# Mutating a minibinder against a DUF2732 domain-containing protein

Target, a DUF2732 domain-containing protein (possibly a single domain of it): MMRNSENRTFLNGREELQRLLVQAKMEERRARALAVSLRLEALASHIYKTGMCGEDAAELLCHEAARYERESQELH

Starting minibinder: MTLEEFIRKYLLPPETADRYLELFKSELAGGNPSVLVDNFEAAVRWNAEDPEFIESARSVLESLGLEEEWERIIQ

The predicted pose of the binder on its target:
Amino acid sequence: MMRNSENRTFLNGREELQRLLVQAKMEERRARALAVSLRLEALASHIYKTGMCGEDAAELLCHEAARYERESQELH
Amino acid sequence: MTLEEFIRKYLLPPETADRYLELFKSELAGGNPSVLVDNFEAAVRWNAEDPEFIESARSVLESLGLEEEWERIIQ
């Protein structure tokens, strides 16, 4: 089975696909970092608006951290 | 109320709300508003005993066509 020109074309397409997949992965990681930033600001806003005491705020933060830990495990 | 009014009133400080509203709008245009829905779910969780909040959140999600996501949030 001859593959000179077709093989180089196939390999170039695979290389481009791989490059695009890596780029998409980095963009997704960036988007997740922004989502974490948003959640932290929303938590701070909620704590402030409700006048939450430090002990209740710490419990809320730990609870939210546990949710992120579960999400991290599911993404791997 | 509108998504923007809800975010500014309940979810985020005003200056932060403007920065993240564009993220939410982009997600809605793309058809996969996961960050938006996740933040509504968290806010519902934090305000579960505030019926005015809950009704406002429901109304916003329904106006966006996200009724299935709302049902999942409250189960």

All structures and binding effects described here came from computation, and none was measured.

## R8W

Binder R8, in helix 1, only grazed target K49. The R8W mutant's affinity was estimated to be far lower than that of the starting sequence, which remained the parent. No reliable binding pose emerged. So faint a contact did not explain the drop, though a bulky indole may have suited this spot less than a flexible, charged side chain.

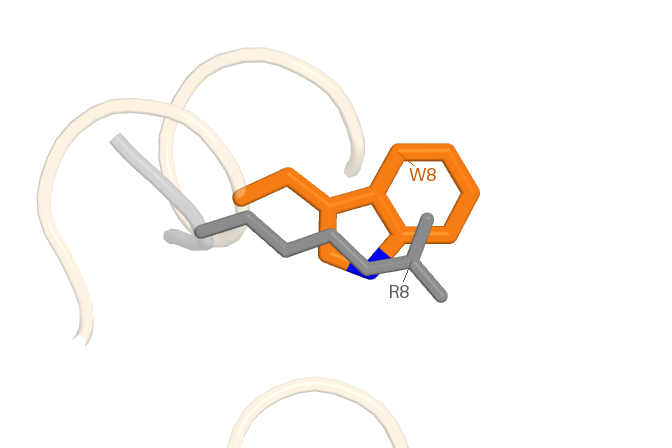
R8W laid onto the parent's pose, with the old side chain gray and the new one orange; target residues, blue in these close-ups, are too distant to appear here. Only one of the repeated predictions is pictured each time, with dashes for its possible hydrogen bonds; the description keeps to bonds found in a majority of the models.

## Y20A

Binder Y20, in helix 2, hydrogen-bonded to target S37 and rested against target L38. With Y20A included, the binder was predicted to underperform the parent sequence badly. The mutant could not be placed with confidence and was dropped. Alanine presumably left a gap where the ring had covered the target's leucine.

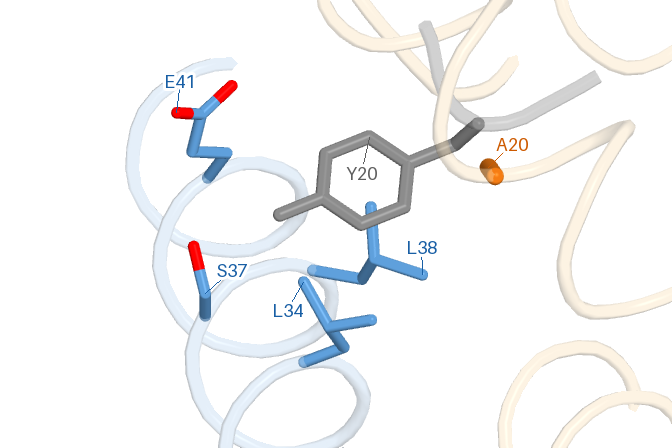
Y20A with target L34, S37, L38 and E41.

## N39Q

Binder N39, in helix 3, lay against target L38 and hydrogen-bonded to target R39. When N39Q was introduced, predicted binding improved, and this mutant became the parent sequence.

Q39 itself only brushed target L38, R39 and A42. Elsewhere, binder R8 gained a backbone hydrogen bond to target K49, binder P13 met target E41, and binder Y20 traded its bond to target S37 for packing against target L34. Binder F24 and V35 lost contact with target L38 and A35, respectively. The extra methylene may have helped by letting the surrounding interface resettle while keeping an amide here.

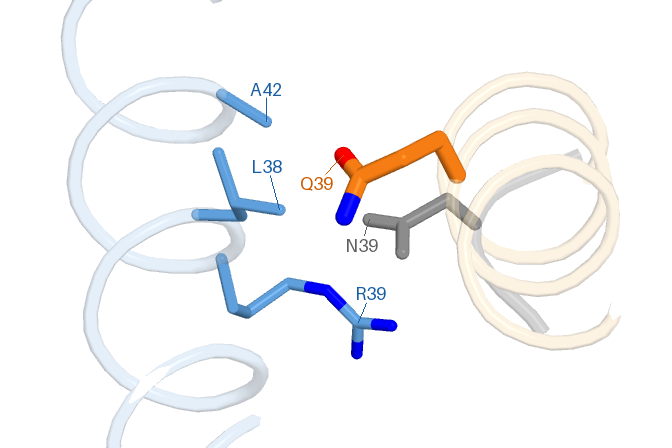
N39Q with target L38, R39 and A42.

## L11G/R45V/W46H

Binder L11, in helix 1, lightly touched target A42 and S45. In helix 3, binder R45 formed a salt bridge with target E64 and leaned on target R67, while binder W46 nestled among target R39, A42, L43, H46 and E64, hydrogen-bonding to the last.

The prediction for L11G/R45V/W46H: a much worse binder, with no dependable pose. The parent was kept. Losing the salt bridge and the large ring was a plausible cause, and glycine could have loosened helix 1, but the effects could not be separated.

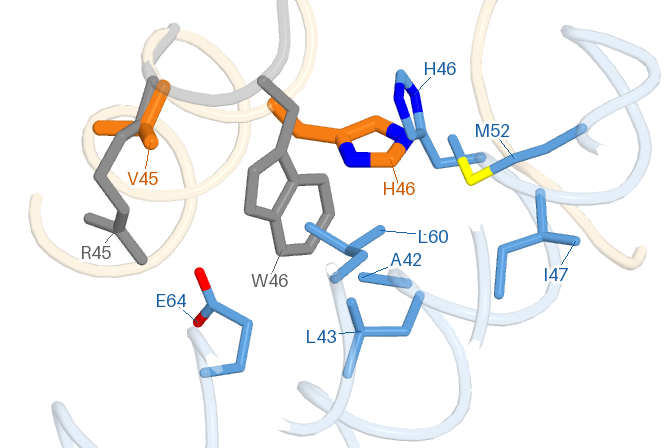
W46H and R45V laid onto the parent's pose, with target A42, L43, H46, I47, M52, L60 and E64.

## N47D

Binder N47, in helix 3, made only glancing contact with target H46. The N47D mutant's affinity was estimated to be lower than the parent's, so it was set aside.

D47 found no steady partner, and the pose shifted. Binder F24 met target L38 and binder V35 met target A31 and L34, but the backbone bonds from binder R8 and K9 to target K49 disappeared, as did binder L12's contact with target E41. The added charge may have favored a less productive seating.

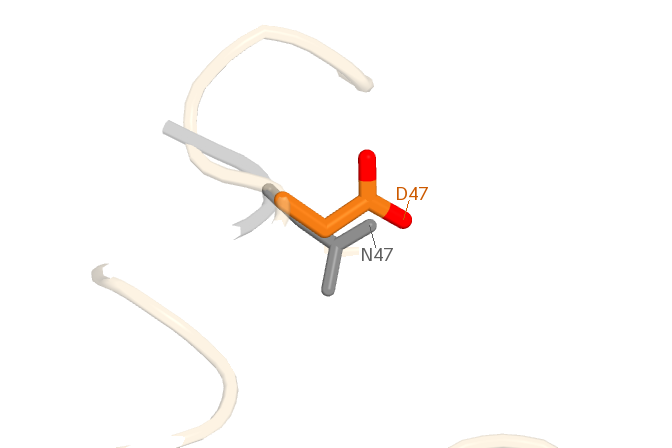
N47D with the parent laid onto the mutant's pose and no target residue near enough to draw.

## D38L

Binder D38, in helix 3, formed a salt bridge with target R39. Carrying D38L, the binder was expected to fall far short of the parent sequence, which stayed in place. No convincing complex was found. Leucine resembles aspartate in shape but has no charge, so it probably deprived the target's arginine of a useful partner.

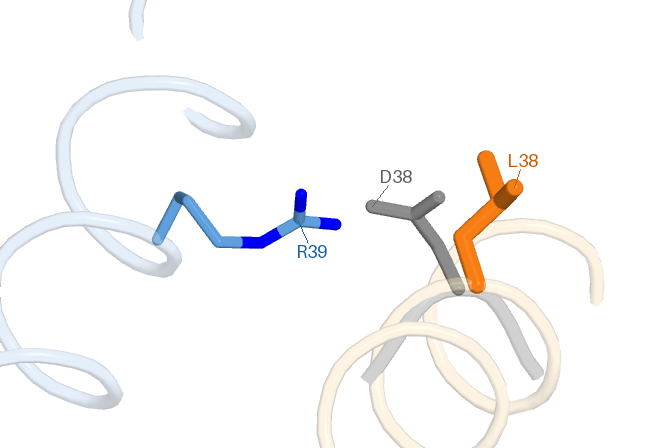
D38L laid onto the parent's pose, with target R39.

## L12Q

Binder L12, in the loop after helix 1, sat against target L38, E41 and A42. When L12Q was introduced, computed binding declined sharply, and the mutation was discarded. The mutant's position on the target was uncertain. A polar amide was likely a poor substitute where leucine had covered mostly nonpolar surface.

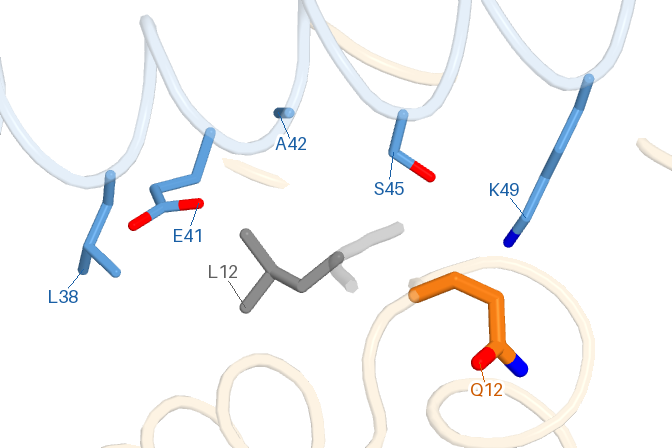
L12Q laid onto the parent's pose, with target L38, E41, A42, S45 and K49.

## L12W/T16K/W46R

Binder L12 covered target L38, E41 and A42, and binder T16, in helix 2, touched and hydrogen-bonded to target E41. Binder W46 occupied the site around target L43, H46 and E64.

The computed verdict on L12W/T16K/W46R: a far weaker binder, lacking a trustworthy pose and not retained. Tryptophan could have crowded the loop, lysine could have disrupted threonine's close fit, and arginine could have been repelled by target R39. None could be singled out.

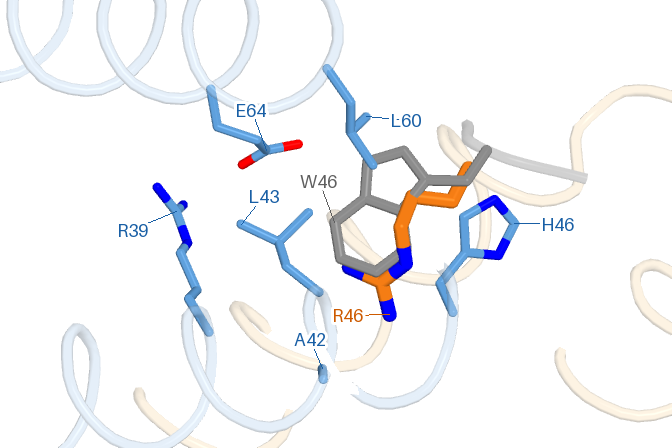
W46R with target R39, A42, L43, H46, L60 and E64.

## L23N

Binder L23, in helix 2, just reached target L34. The L23N mutant's affinity was estimated to be below that of the parent sequence, which was kept. N23 made no lasting target contact, and binder R8 lost its backbone bond to target K49. Even marginal hydrophobic cover may have been useful, or asparagine may have weakened the helix.

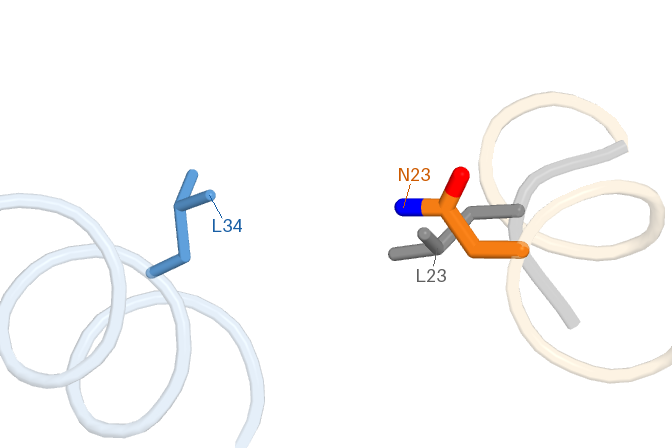
L23N with target L34.

## L11F

Binder L11 skimmed target A42 and S45 from helix 1. With L11F present, the binder was predicted to trail the parent by a wide margin, so leucine stayed. No clear pose was obtained. The light contacts did not account for this, although a rigid ring may not have fitted so near the loop.

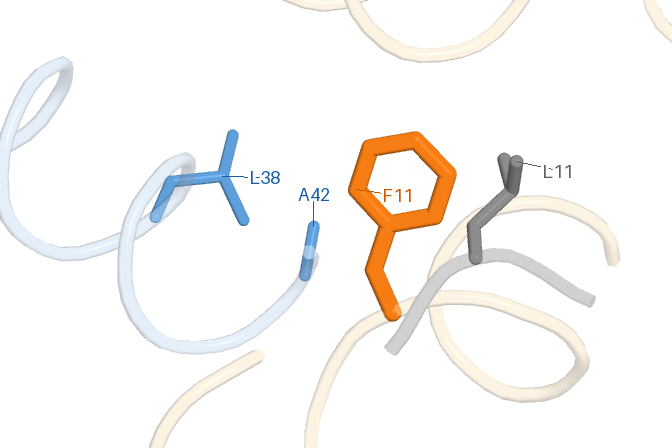
L11F with target L38 and A42.

## Y20N

In the current parent, binder Y20 lay across target L34 and L38. When Y20N was introduced, modelled binding fell steeply, and the mutation was rejected. As with alanine, there was no reliable pose. Together, the two mutants suggested that this position needed a large packing surface, which a small side chain could not supply even if it could hydrogen-bond.

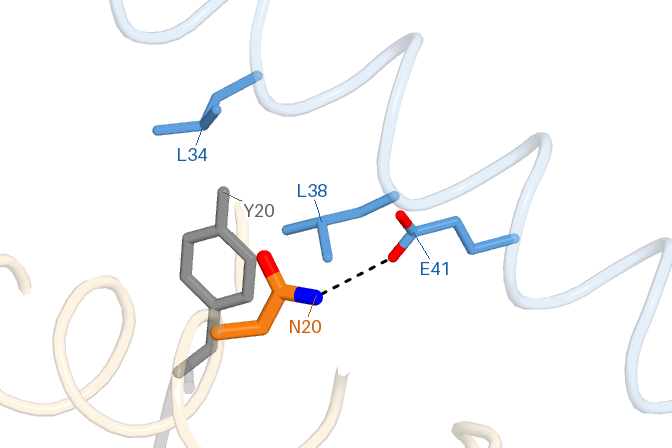
Y20N with target L34, L38 and E41.

## R8W on the N39Q background

Binder R8 now made a backbone hydrogen bond to target K49. The prediction for R8W in this setting: again a much poorer binder with no settled pose, leaving the parent unchanged. A backbone bond need not depend on the side chain, so the cost in both backgrounds may have been indirect, perhaps through the conformation of helix 1.

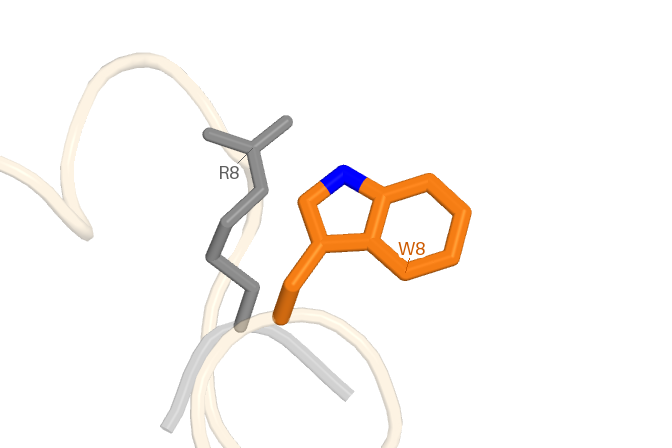
R8W laid onto the N39Q parent's pose, with no target residue near enough to draw.

## A42V

Binder A42, in helix 3, sat against target R39. The A42V mutant's affinity was estimated to be far below the parent's, and alanine was retained. The complex could not be modelled with confidence. Valine's branched side chain may have been too bulky for this close approach, and it is also less favorable in a helix.

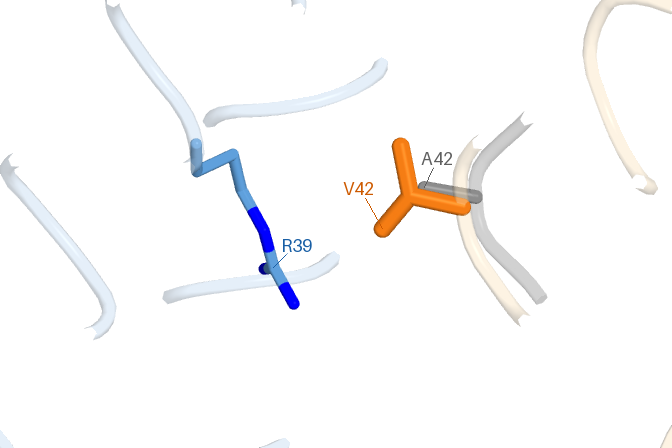
A42V with target R39.

## W46K

Binder W46 contacted target R39, A42, L43 and H46, and both touched and hydrogen-bonded to target E64. With W46K alone, the binder was expected to lag far behind the parent sequence. It had no credible pose and was dropped. Lysine could in principle have paired with target E64, so the broad indole surface probably mattered, consistent with the combined mutants that put histidine or arginine here.

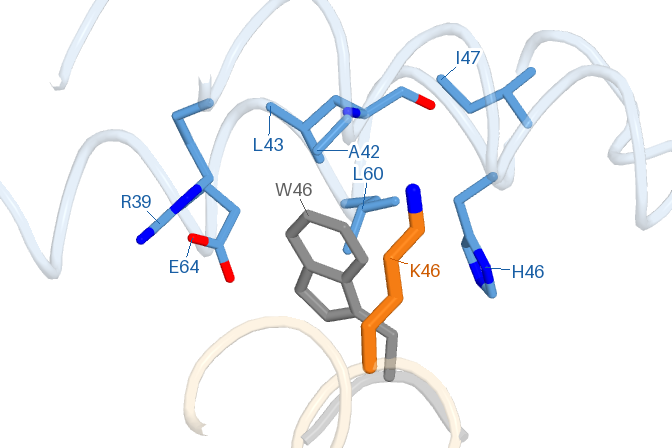
W46K laid onto the parent's pose, with target R39, A42, L43, H46, I47, L60 and E64.

## R45S

Binder R45 paired with target E64 and lay along target R67, close to the like charges of target R39 and R67. When R45S was introduced, predicted binding declined, so arginine stayed.

The serine scarcely reached target E64, and the binder shifted. Binder L23, F24 and V35 gained contacts with target L34, L38 and A31, respectively, while binder R8 and K9 lost their bonds to target K49 and binder L12 left target E41. The arginine's salt bridge and packing apparently outweighed the nearby repulsion.

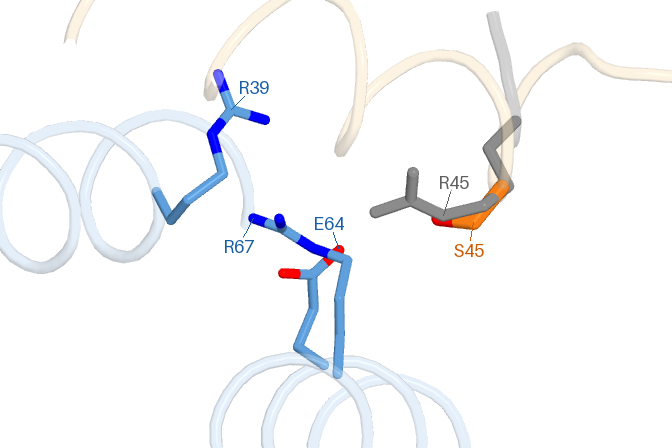
R45S with target R39, E64 and R67.

## K9M/G30D/E71R

Binder K9, in helix 1, made a backbone hydrogen bond to target K49. Binder G30 in helix 2 and E71 in helix 5 had no persistent target contact. The prediction for K9M/G30D/E71R: a better binder, which became the parent sequence.

M9 kept the backbone bond, D30 and R71 stayed off the interface, and binder E41 gained a salt bridge with target R67. Removing a positive charge near target K49 may have helped, as may changes within the binder's fold, but no mutant isolated either effect.

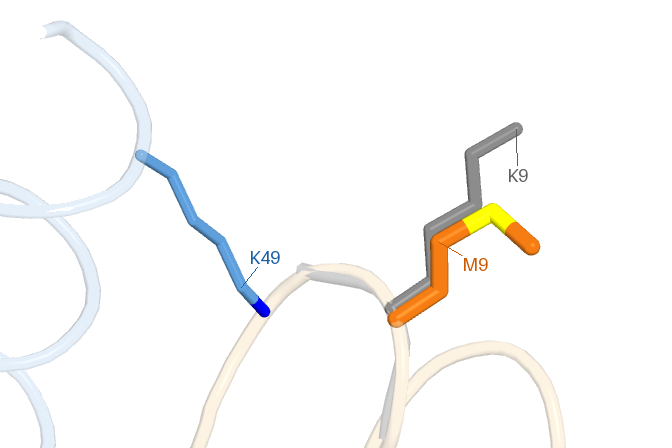
K9M with target K49.

## F24L

Binder F24, in helix 2, had no steady target contact in this parent. The F24L mutant's affinity was estimated to be higher than the parent's, and the mutation was carried forward.

L24 settled against target L38. Binder Y20 regained its hydrogen bond to target S37 and added packing with target S37 and E41. Meanwhile, binder P13 lost contact with target E41 and S45, and binder T16 lost its hydrogen bond to target E41. The smaller hydrophobic residue probably let this part of helix 2 fit more snugly.

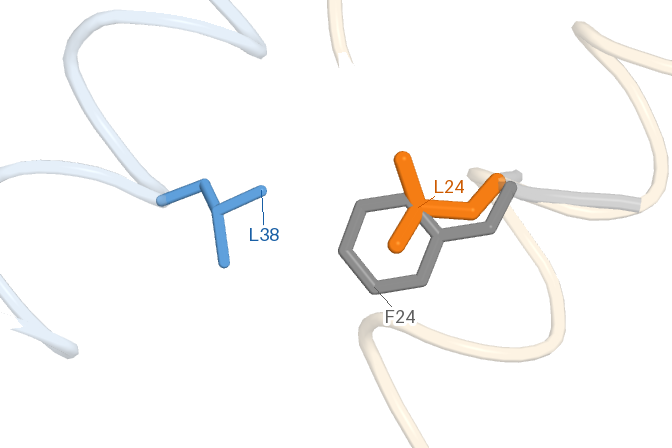
F24L with target L38, the parent laid onto the mutant's pose.

## Q39F

By now, binder Q39 pressed against target L38 and R39 and hydrogen-bonded to the latter. With Q39F included, the binder was predicted to underperform the parent sequence severely, so glutamine stayed.

F39 contacted target L38 and A42 but made no bond to target R39. Binder Y10 reached target A42, while binder M9 lost its bond to target K49 and binder L12 came away from target L38 and E41. Unlike asparagine or glutamine, the ring offered no polar partner, and it seemingly displaced the loop as well.

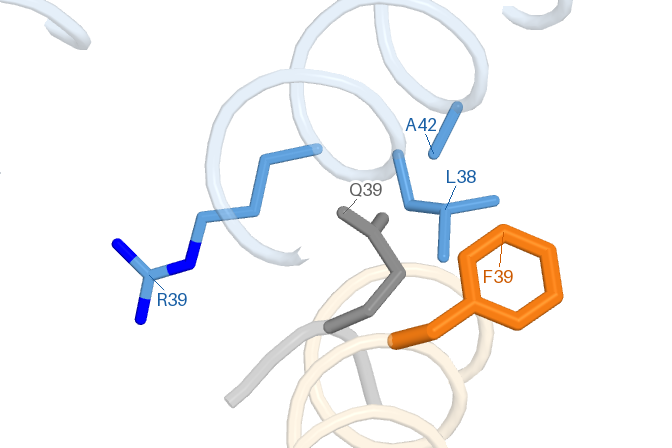
Q39F with target L38, R39 and A42.

## K9M/F24L/G30D/N39Q/E71R

The best design combined these five mutations. It was predicted to bind far better than the starting sequence, and its interface was modelled with confidence.

Final sequence: MTLEEFIRMYLLPPETADRYLELLKSELADGNPSVLVDQFEAAVRWNAEDPEFIESARSVLESLGLEEEWRRIIQ

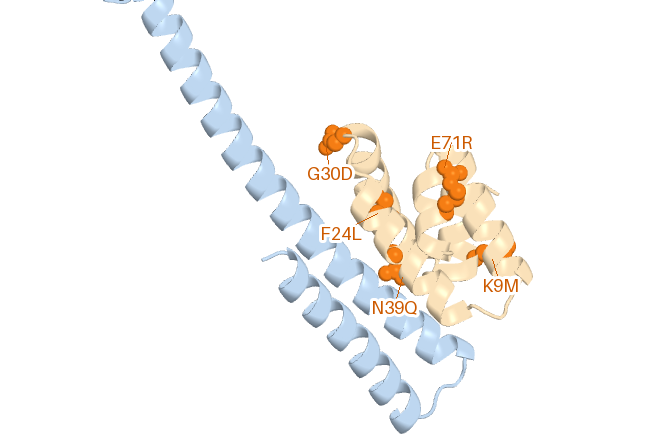
The whole final complex, with the target pale blue, the binder pale orange and side chains that differ from the start shown as orange spheres.

## What this target wants from a binder

The predictions favored hydrophobic cover over target L34, L38 and A42. On the binder, that meant leucine at 12, a large aromatic such as tyrosine at 20, and leucines at 23 and 24, with V35 alongside. They also favored tryptophan at binder position 46, spanning the site around target L43 and H46 and hydrogen-bonding to target E64.

Around that core, the models favored matched polar partners: binder D38 and Q39 for target R39, binder R45 for target E64, and binder R19, never mutated, for target E41. Backbone hydrogen bonds tied binder positions 9 to 11 to target K49 and S45.

The predictions argued against shrinking binder Y20, replacing W46, making L12 or L23 polar, removing the charge of D38 or R45, or putting aspartate at 47. They also disfavored the bulkier residues tried at binder positions 8, 11 and 42, and an aromatic ring at 39. The single mutations that improved predicted binding, N39Q and F24L, adjusted size while preserving polar or hydrophobic character.